# Mutating a nanobody against an anti-sigma factor antagonist

The target is an anti-sigma factor antagonist from Phycisphaerales.

Target sequence: MSNAPTITALPDGVLIAIAGDIDYSCTTALRGSIREELDKKPQRMIIDLQNVPYMDSSGVAVLVEALQAQTKGKRKLAVCCLQDKVKGIFEIARLDMVFKIFNSVDEAKEA

Starting nanobody, numbered sequentially along the chain: QVQLVESGGGLVQTGGSLRLSCAASGRPIKLYNIGWFRQAPGKEREFVSSINGLDGSTFYANSVKGRFTISRDNAKNTVYLQMNSLKAEDTAVYYCAASEFFDYDPSRPENYDYWGQGTQVTVSS

The predicted pose of the binder on its target:
């Protein structure tokens, strides 16, 4: 599926790379994949959005749920590589003040 | 973790209005689905209304539709319930609650993990 995430193990967590638009057509499946990884209680989760040109409110809700799960467990959540349109959506919703956002996966790993 | 405190309850006559407030602390309300529930003596807690803190979408129980309005002020980290055209059957303790999940049925109290202490609303004829 165009929005099936690529899951990569990290020494202390997981990297989730998503490709394609994130909207209502795929968010149920994406939510399930991310929740499966959250259930493993990774010390950190990095969500790589470099290949995501657009996201609607259902997609943002999935990311907020991941943030909340990690925060509740005192675990880290980072997002990285926001394209301009997605970055604008985060700024309008004032989520740029809530998420740890990085310009690259390498920077997110060093945080 | 979010902490919730309700206020604004009181005694009001049938046909009157009250505005309830749910002040949140610890975490921003935009990260939660926020619901109002009420419980009359001897009855189960029932759903009144909810608002998605992220996108602002709202839901109402049929018994309050057209009379109650849920709203939020993200700057004050507060959710409001404007209650108009009050009836005797609206008498209850009103609770606000927060859920970390946006995909769960907002009308079910078991889907909410954080609860306030409640505020009494009494509607007299």
């Amino acid at each position: 599926m165009s929005n099936a995430p690529t899951i990569t193990a990290l020494p202390d967590g997981v990297l989730i790379a998503i490709a394609g638009d994130i909207d209502y057509s795929c968010t149920t499946a994406l939510r399930g994949s991310i929740r499966e990884e959250l259930d493993k209680k990774p010390q950190r989760m990095i969500i790589d959005l470099q290949n995501v040109p657009y996201m609607d409110s259902s997609g943002v809700a999935v990311l907020v749920e991941a943030l909340q799960a990690q925060t509740k467990g005192k675990r880290k959540l980072a997002v990285c590589c926001l394209q301009d349109k997605v970055k604008g959506i985060f700024e309008i919703a004032r989520l740029d003040m809530v998420f740890k956002i990085f310009n690259s996966v390498d920077e997110a790993k060093e945080a | 973790q979010v902490q919730l405190v309700e206020s604004g309850g009181g005694l009001v006559q049938t046909g009157g209005s009250l505005r309830l407030s749910c002040a949140a602390s610890g975490r921003p309300i935009k990260l939660y689905n926020i619901g109002w529930f009420r419980q009359a003596p001897g009855k189960e807690r029932e759903f009144v209304s909810s608002i998605n803190g992220l996108d602002g979408s709202t839901f109402y129980a049929n018994s309050v539709k057209g009379r109650f309005t849920i709203s939020r002020d993200n700057a004050k980290n507060t959710v409001y319930l404007q209650m108009n055209s009050l009836k005797a059957e609206d008498t209850a303790v009103y609770y606000c609650a927060a859920s970390e999940f946006f995909d769960y049925d907002p009308s079910r109290p078991e889907n909410y993990d954080y609860w306030g202490q409640g505020t009494q609303v009494t509607v007299s004829s």

Nothing here is measured: all structures and effects on binding are a model's predictions.

## Arginine 108 to lysine

The sequence containing arginine 108 to lysine is predicted to bind about as tightly as the starting design. Neither side chain makes lasting contact with the target from this CDR3 position, and the charge is conserved. The starting design remains the current lead.

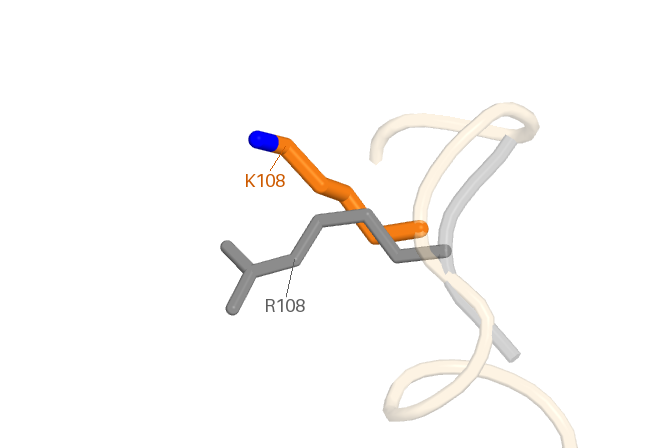
Arginine 108 to lysine, with no target residue near enough to draw; close-ups show old side chains in gray, new ones in orange and target residues in blue. Dashes in these pictures mark polar contacts in a single prediction; the discussion ignores those that don't recur across predictions.

## Phenylalanine 101 to tyrosine, aspartate 103 to tyrosine

According to the model, this pair likely diminishes binding greatly. In CDR3, Phe101 packs against target Arg35, while Asp103 forms salt bridges with target Arg31 and Arg35, despite lying near the target's like-charged Glu65. The variant cannot be placed reliably. Losing the acid is a plausible cause, but either mutation could be responsible.

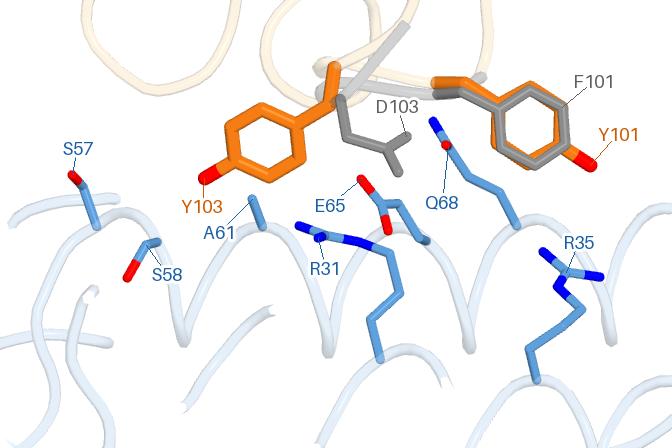
Tyrosines at 101 and 103, with target residues including Arg31, Arg35 and Glu65.

## Tyrosine 32 to glutamine, phenylalanine 101 to tyrosine

Built from the current lead, this variant is predicted to be much the weaker binder. Tyr32, in CDR1, only grazes target Gln68, and Phe101 rests on target Arg35. One ring is removed and the other gains a hydroxyl. With no dependable modelled complex, their effects cannot be separated.

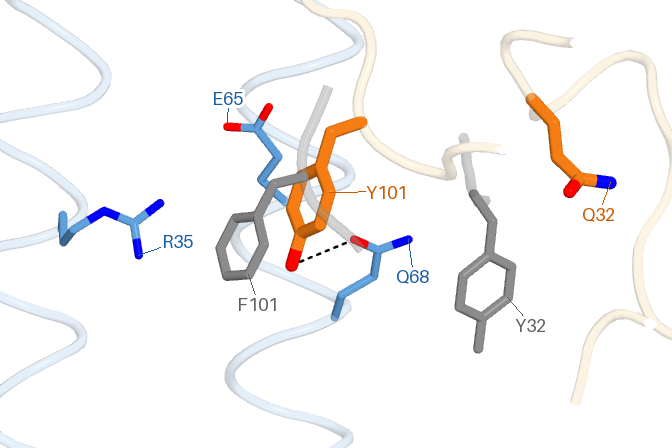
Tyrosine 32 to glutamine and phenylalanine 101 to tyrosine, with target Arg35, Glu65 and Gln68.

## Lysine 30 to phenylalanine, arginine 108 to lysine

This variant's predicted affinity increases. Lys30, in CDR1, hydrogen-bonds to the backbone of Arg94 in a target loop, whereas Phe30 packs against target Arg94 and Val98. Lys108 still has no steady contact and was neutral alone, so the gain probably comes from the ring covering nonpolar surface. Both mutations are carried into the current lead.

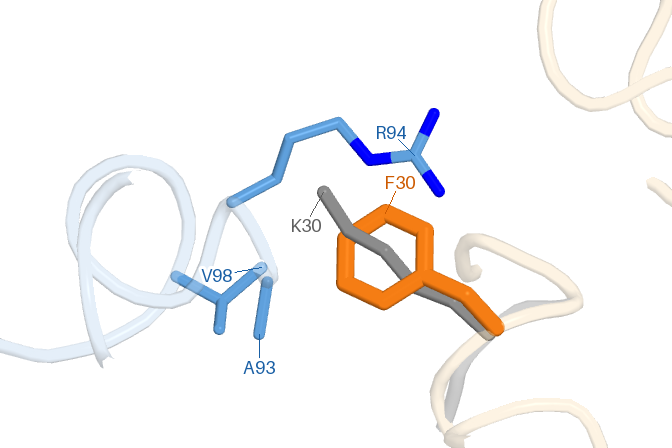
Lysine 30 to phenylalanine, with target Ala93, Arg94 and Val98.

## Phenylalanine 101 to methionine

Relative to the current lead, phenylalanine 101 to methionine is likely very detrimental to binding. The model no longer settles on a bound arrangement. Methionine is hydrophobic but flexible, which suggests that packing against target Arg35 benefits from a flat aromatic face.

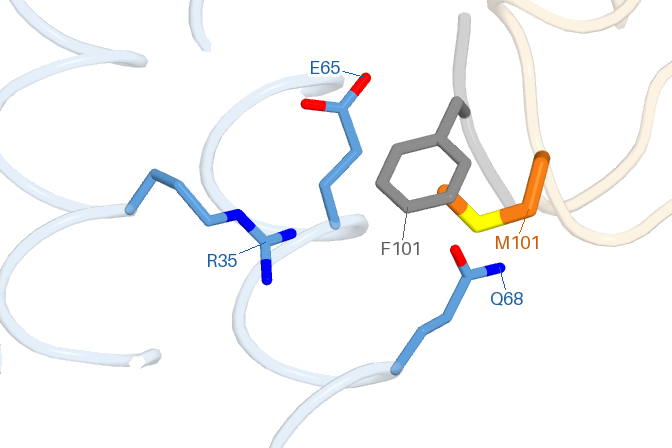
Phenylalanine 101 to methionine, with target Arg35, Glu65 and Gln68.

## Phenylalanine 30 to serine, phenylalanine 101 to arginine

The sequence containing these mutations is predicted to bind more loosely. Ser30 gives up the packing on target Arg94 and Val98 and merely brushes Ala93 and Leu95. Arg101 packs against target Glu65 but brings positive charge close to Arg31 and Arg35.

The effects spread. Binder Pro28 now packs on target Val98, and binder Asp55 hydrogen-bonds to target Ser57. However, binder Leu31 loses its backbone hydrogen bond to target Gln68, Leu54 its packing on target Val64, and Asp103 its salt bridge to target Arg35. Reduced packing and charge repulsion may both contribute.

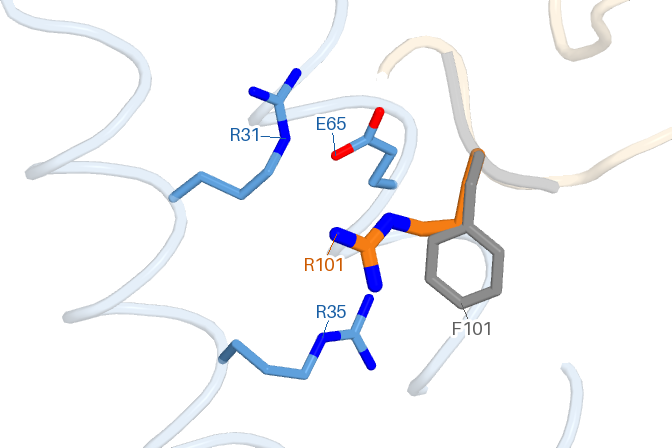
Phenylalanine 101 to arginine, with target Arg31, Arg35 and Glu65.

## Phenylalanine 102 to tyrosine

From what the model says, phenylalanine 102 to tyrosine likely weakens binding severely. Phe102, in CDR3, lies against Ala61, Val64 and Glu65 on a target helix, and its backbone hydrogen-bonds to Glu65. The variant has no trustworthy placement, perhaps because this largely nonpolar site offers neither room nor a partner for a hydroxyl.

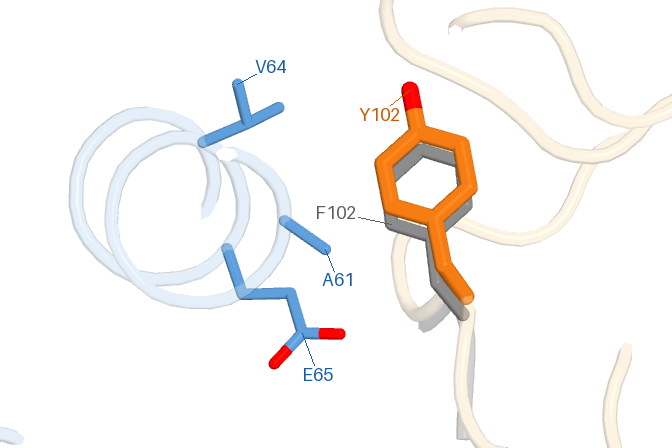
Phenylalanine 102 to tyrosine, laid onto the earlier design's pose, with target Ala61, Val64 and Glu65.

## Phenylalanine 30 to tryptophan, aspartate 103 to glutamate

This variant of the current lead is expected to be a far weaker binder, and its position on the target is uncertain. Both mutations keep the chemical class but add size. Tryptophan might fit poorly against target Arg94 and Val98, or glutamate might misplace the charge that pairs with target Arg31 and Arg35.

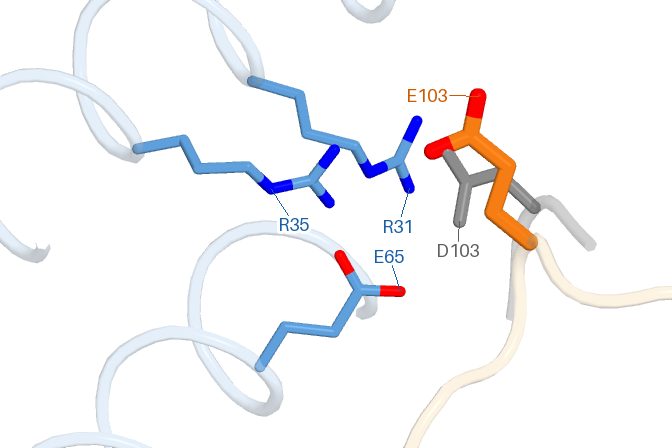
Aspartate 103 to glutamate, with target Arg31, Arg35 and Glu65.

## Phenylalanine 30 to lysine, tyrosine 32 to phenylalanine

Predicted affinity decreases sharply, and no convincing complex emerges. Lys30 removes the ring that packs on target Arg94 and Val98, while Phe32 cannot make the hydrogen bond that Tyr32 forms with target Gln68 in the current lead. This variant differs from the first one only at position 32, so the missing hydroxyl probably matters, even though Tyr32 made little contact in the starting design.

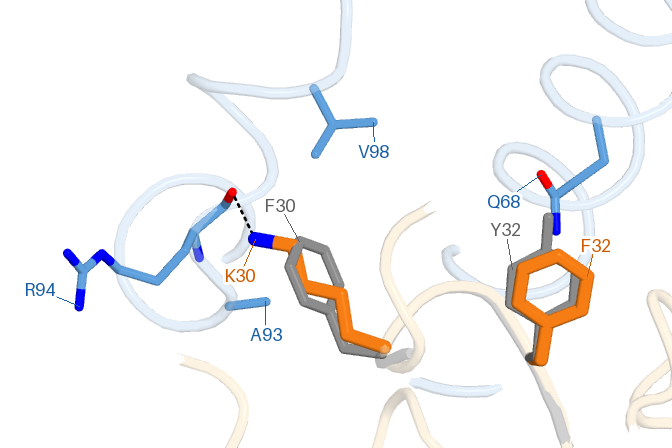
Phenylalanine 30 to lysine and tyrosine 32 to phenylalanine, with target Gln68, Ala93, Arg94 and Val98.

## Arginine 27 to isoleucine

Against the current lead, arginine 27 to isoleucine is likely highly detrimental to binding. Arg27 reaches from CDR1 to hydrogen-bond with target Gln68. Isoleucine is shorter and has no polar side-chain group, which may explain why the model cannot position the variant with confidence.

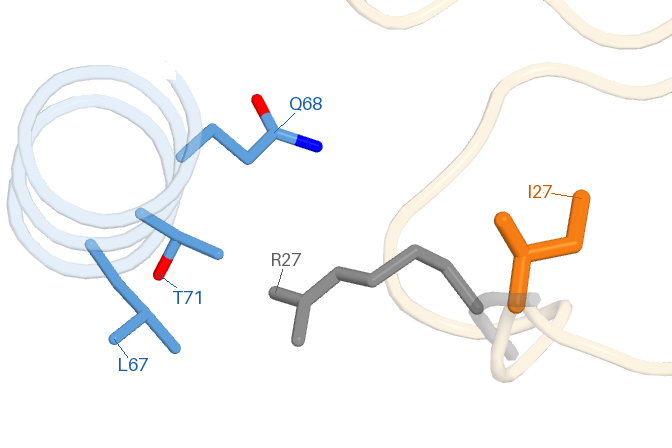
Arginine 27 to isoleucine, with target Leu67, Gln68 and Thr71.

## Phenylalanine 101 to arginine, aspartate 103 to glycine

The sequence containing this pair is predicted to bind far more loosely, with no reliable bound geometry. The ring on target Arg35 goes, as do the salt bridges to target Arg31 and Arg35. An earlier variant with Arg101 still docked, so adding positive charge while also removing the acid may be too much for this basic patch.

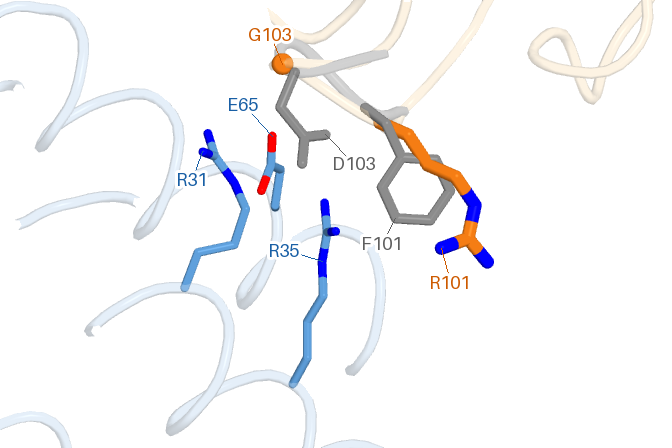
Phenylalanine 101 to arginine and aspartate 103 to glycine, laid onto the earlier design's pose, with target Arg31, Arg35 and Glu65.

## Aspartate 113 to glutamine

The model indicates that aspartate 113 to glutamine likely reduces binding greatly, leaving the complex ill-defined. Asp113, in CDR3, makes only marginal contact with target Lys72, too little to explain so large a loss. The acid may attract the lysine or help shape the loop.

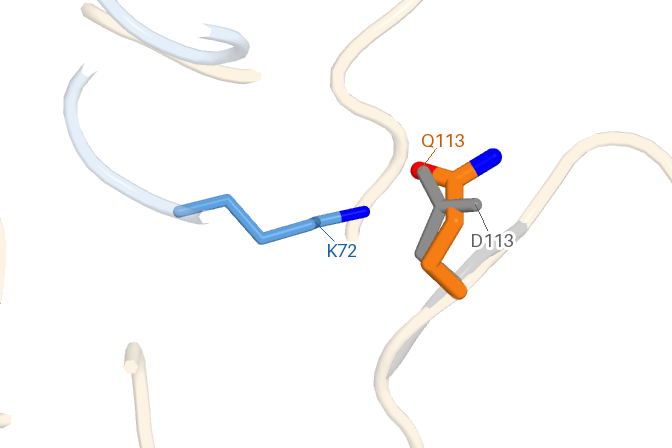
Aspartate 113 to glutamine, laid onto the earlier design's pose, with target Lys72.

## Phenylalanine 101 to leucine, tyrosine 114 to isoleucine

Made from the current lead, this variant is computed to be much the weaker binder and finds no clear docking position. Phe101 packs on target Arg35, whereas Tyr114 only skims target Lys72. The result fits a preference for phenylalanine at 101, but losing Tyr114 could also disturb the base of CDR3.

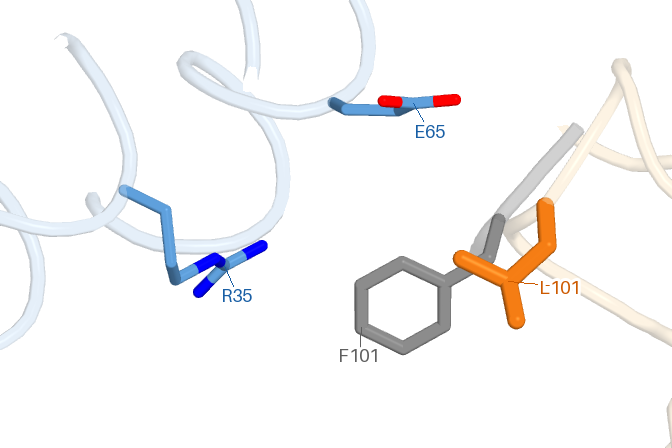
Phenylalanine 101 to leucine, with target Arg35 and Glu65.

## Proline 28 to lysine, leucine 54 to glutamate

This variant's predicted affinity falls steeply, and its binding mode is unresolved. Pro28 has slight contact with target Val98, while Leu54, in CDR2, packs on target Val60, Ala61 and Val64. Burying a charge on that hydrophobic patch would be costly, although replacing the proline may also loosen CDR1.

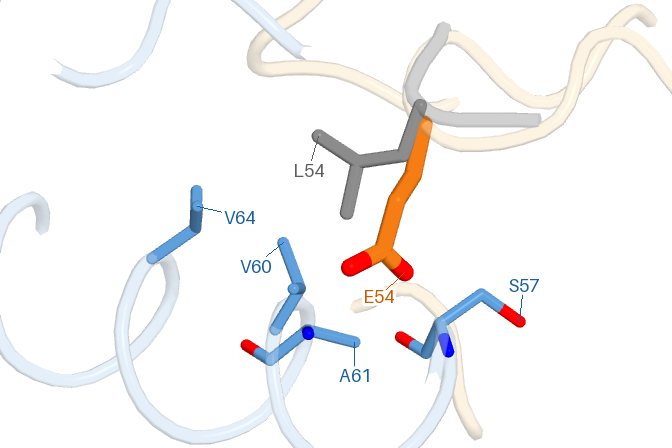
Leucine 54 to glutamate, laid onto the earlier design's pose, with target Ser57, Val60, Ala61 and Val64.

## Tyrosine 104 to lysine

Relative to the current lead, tyrosine 104 to lysine is likely beneficial for binding. Tyr104, in CDR3, hardly reaches target Arg35, and Lys104 makes no persistent contact. These contacts do not explain the gain, which may arise indirectly through the loop's shape. The mutation is carried forward into the current lead.

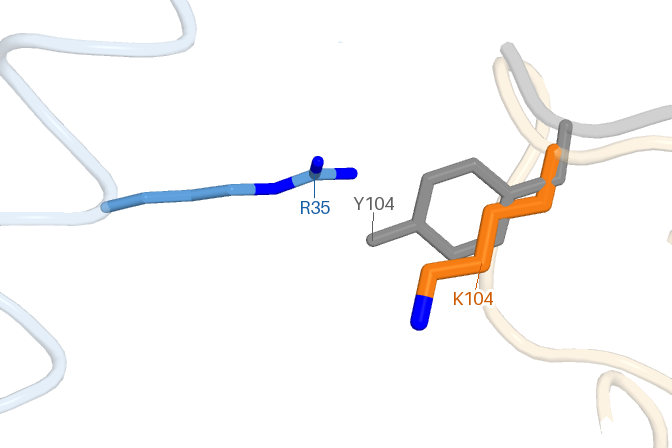
Tyrosine 104 to lysine, with target Arg35.

## Leucine 54 to tryptophan

The sequence containing leucine 54 to tryptophan is predicted to bind much more loosely. Leucine fits against target Val60, Ala61 and Val64, but with tryptophan the model finds no credible placement. The larger side chain is also hydrophobic, so size or shape is the likely problem.

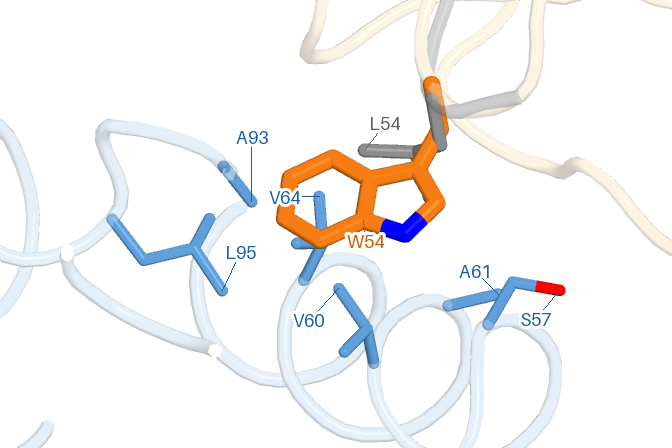
Leucine 54 to tryptophan, laid onto the earlier design's pose, with target residues including Val60, Ala61 and Val64.

## Leucine 54 to tryptophan, aspartate 103 to glutamate

By the model's account, this pair likely diminishes binding greatly, again without a dependable complex. It alters both the packing on target Val60, Ala61 and Val64 and the acid facing target Arg31 and Arg35. Trp54 alone gives a large predicted loss, so we learn little about Glu103.

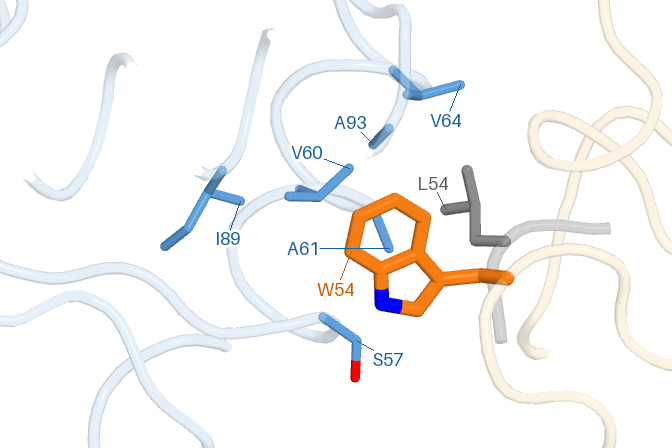
Leucine 54 to tryptophan, with target residues including Val60, Ala61, Val64 and Ile89.

## The best design and what the predictions favor

The best design carries lysine 30 to phenylalanine, tyrosine 104 to lysine and arginine 108 to lysine. It is predicted to bind better than the starting nanobody, with moderate confidence in the interface.

Final sequence: QVQLVESGGGLVQTGGSLRLSCAASGRPIFLYNIGWFRQAPGKEREFVSSINGLDGSTFYANSVKGRFTISRDNAKNTVYLQMNSLKAEDTAVYYCAASEFFDKDPSKPENYDYWGQGTQVTVSS

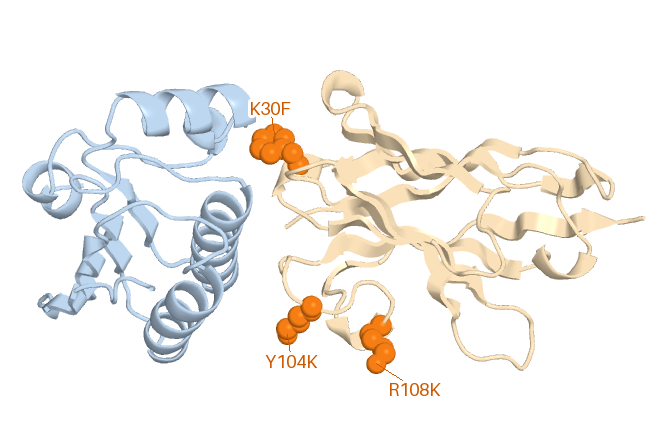
The final complex, with the target pale blue, the binder pale orange and side chains that differ from the start as orange spheres.

The predictions favor closely fitted hydrophobic side chains on the target's helical surface: Leu54 against Val60, Ala61 and Val64, Phe102 against Ala61, Val64 and Glu65, and Leu31 against Val64, Gln68 and Val98. They also favor phenylalanine at binder positions 30 and 101, which in the final design pack on target Arg94 and Arg35 respectively.

Polar partners surround this packing. Target Gln68 hydrogen-bonds with binder Arg27, Tyr32 and the backbone of Leu31. Binder Asp103 pairs with target Arg31 and Arg35, and in the final design binder Glu100 and Asp113 form salt bridges with target Lys72. Leu31 and Glu100 were never mutated, and Asp103 never alone, so their importance is less certain. At binder position 104, lysine is favored over tyrosine for reasons that remain unclear.

The predictions argue against extra bulk at binder position 54, a hydroxyl at 102, giving up the ring at 101, and removing the polar groups at 27 and 32 or the charge at 113. Paired mutations also suggest avoiding charge on the hydrophobic patch and positive side chains at 101, close to the target's arginines.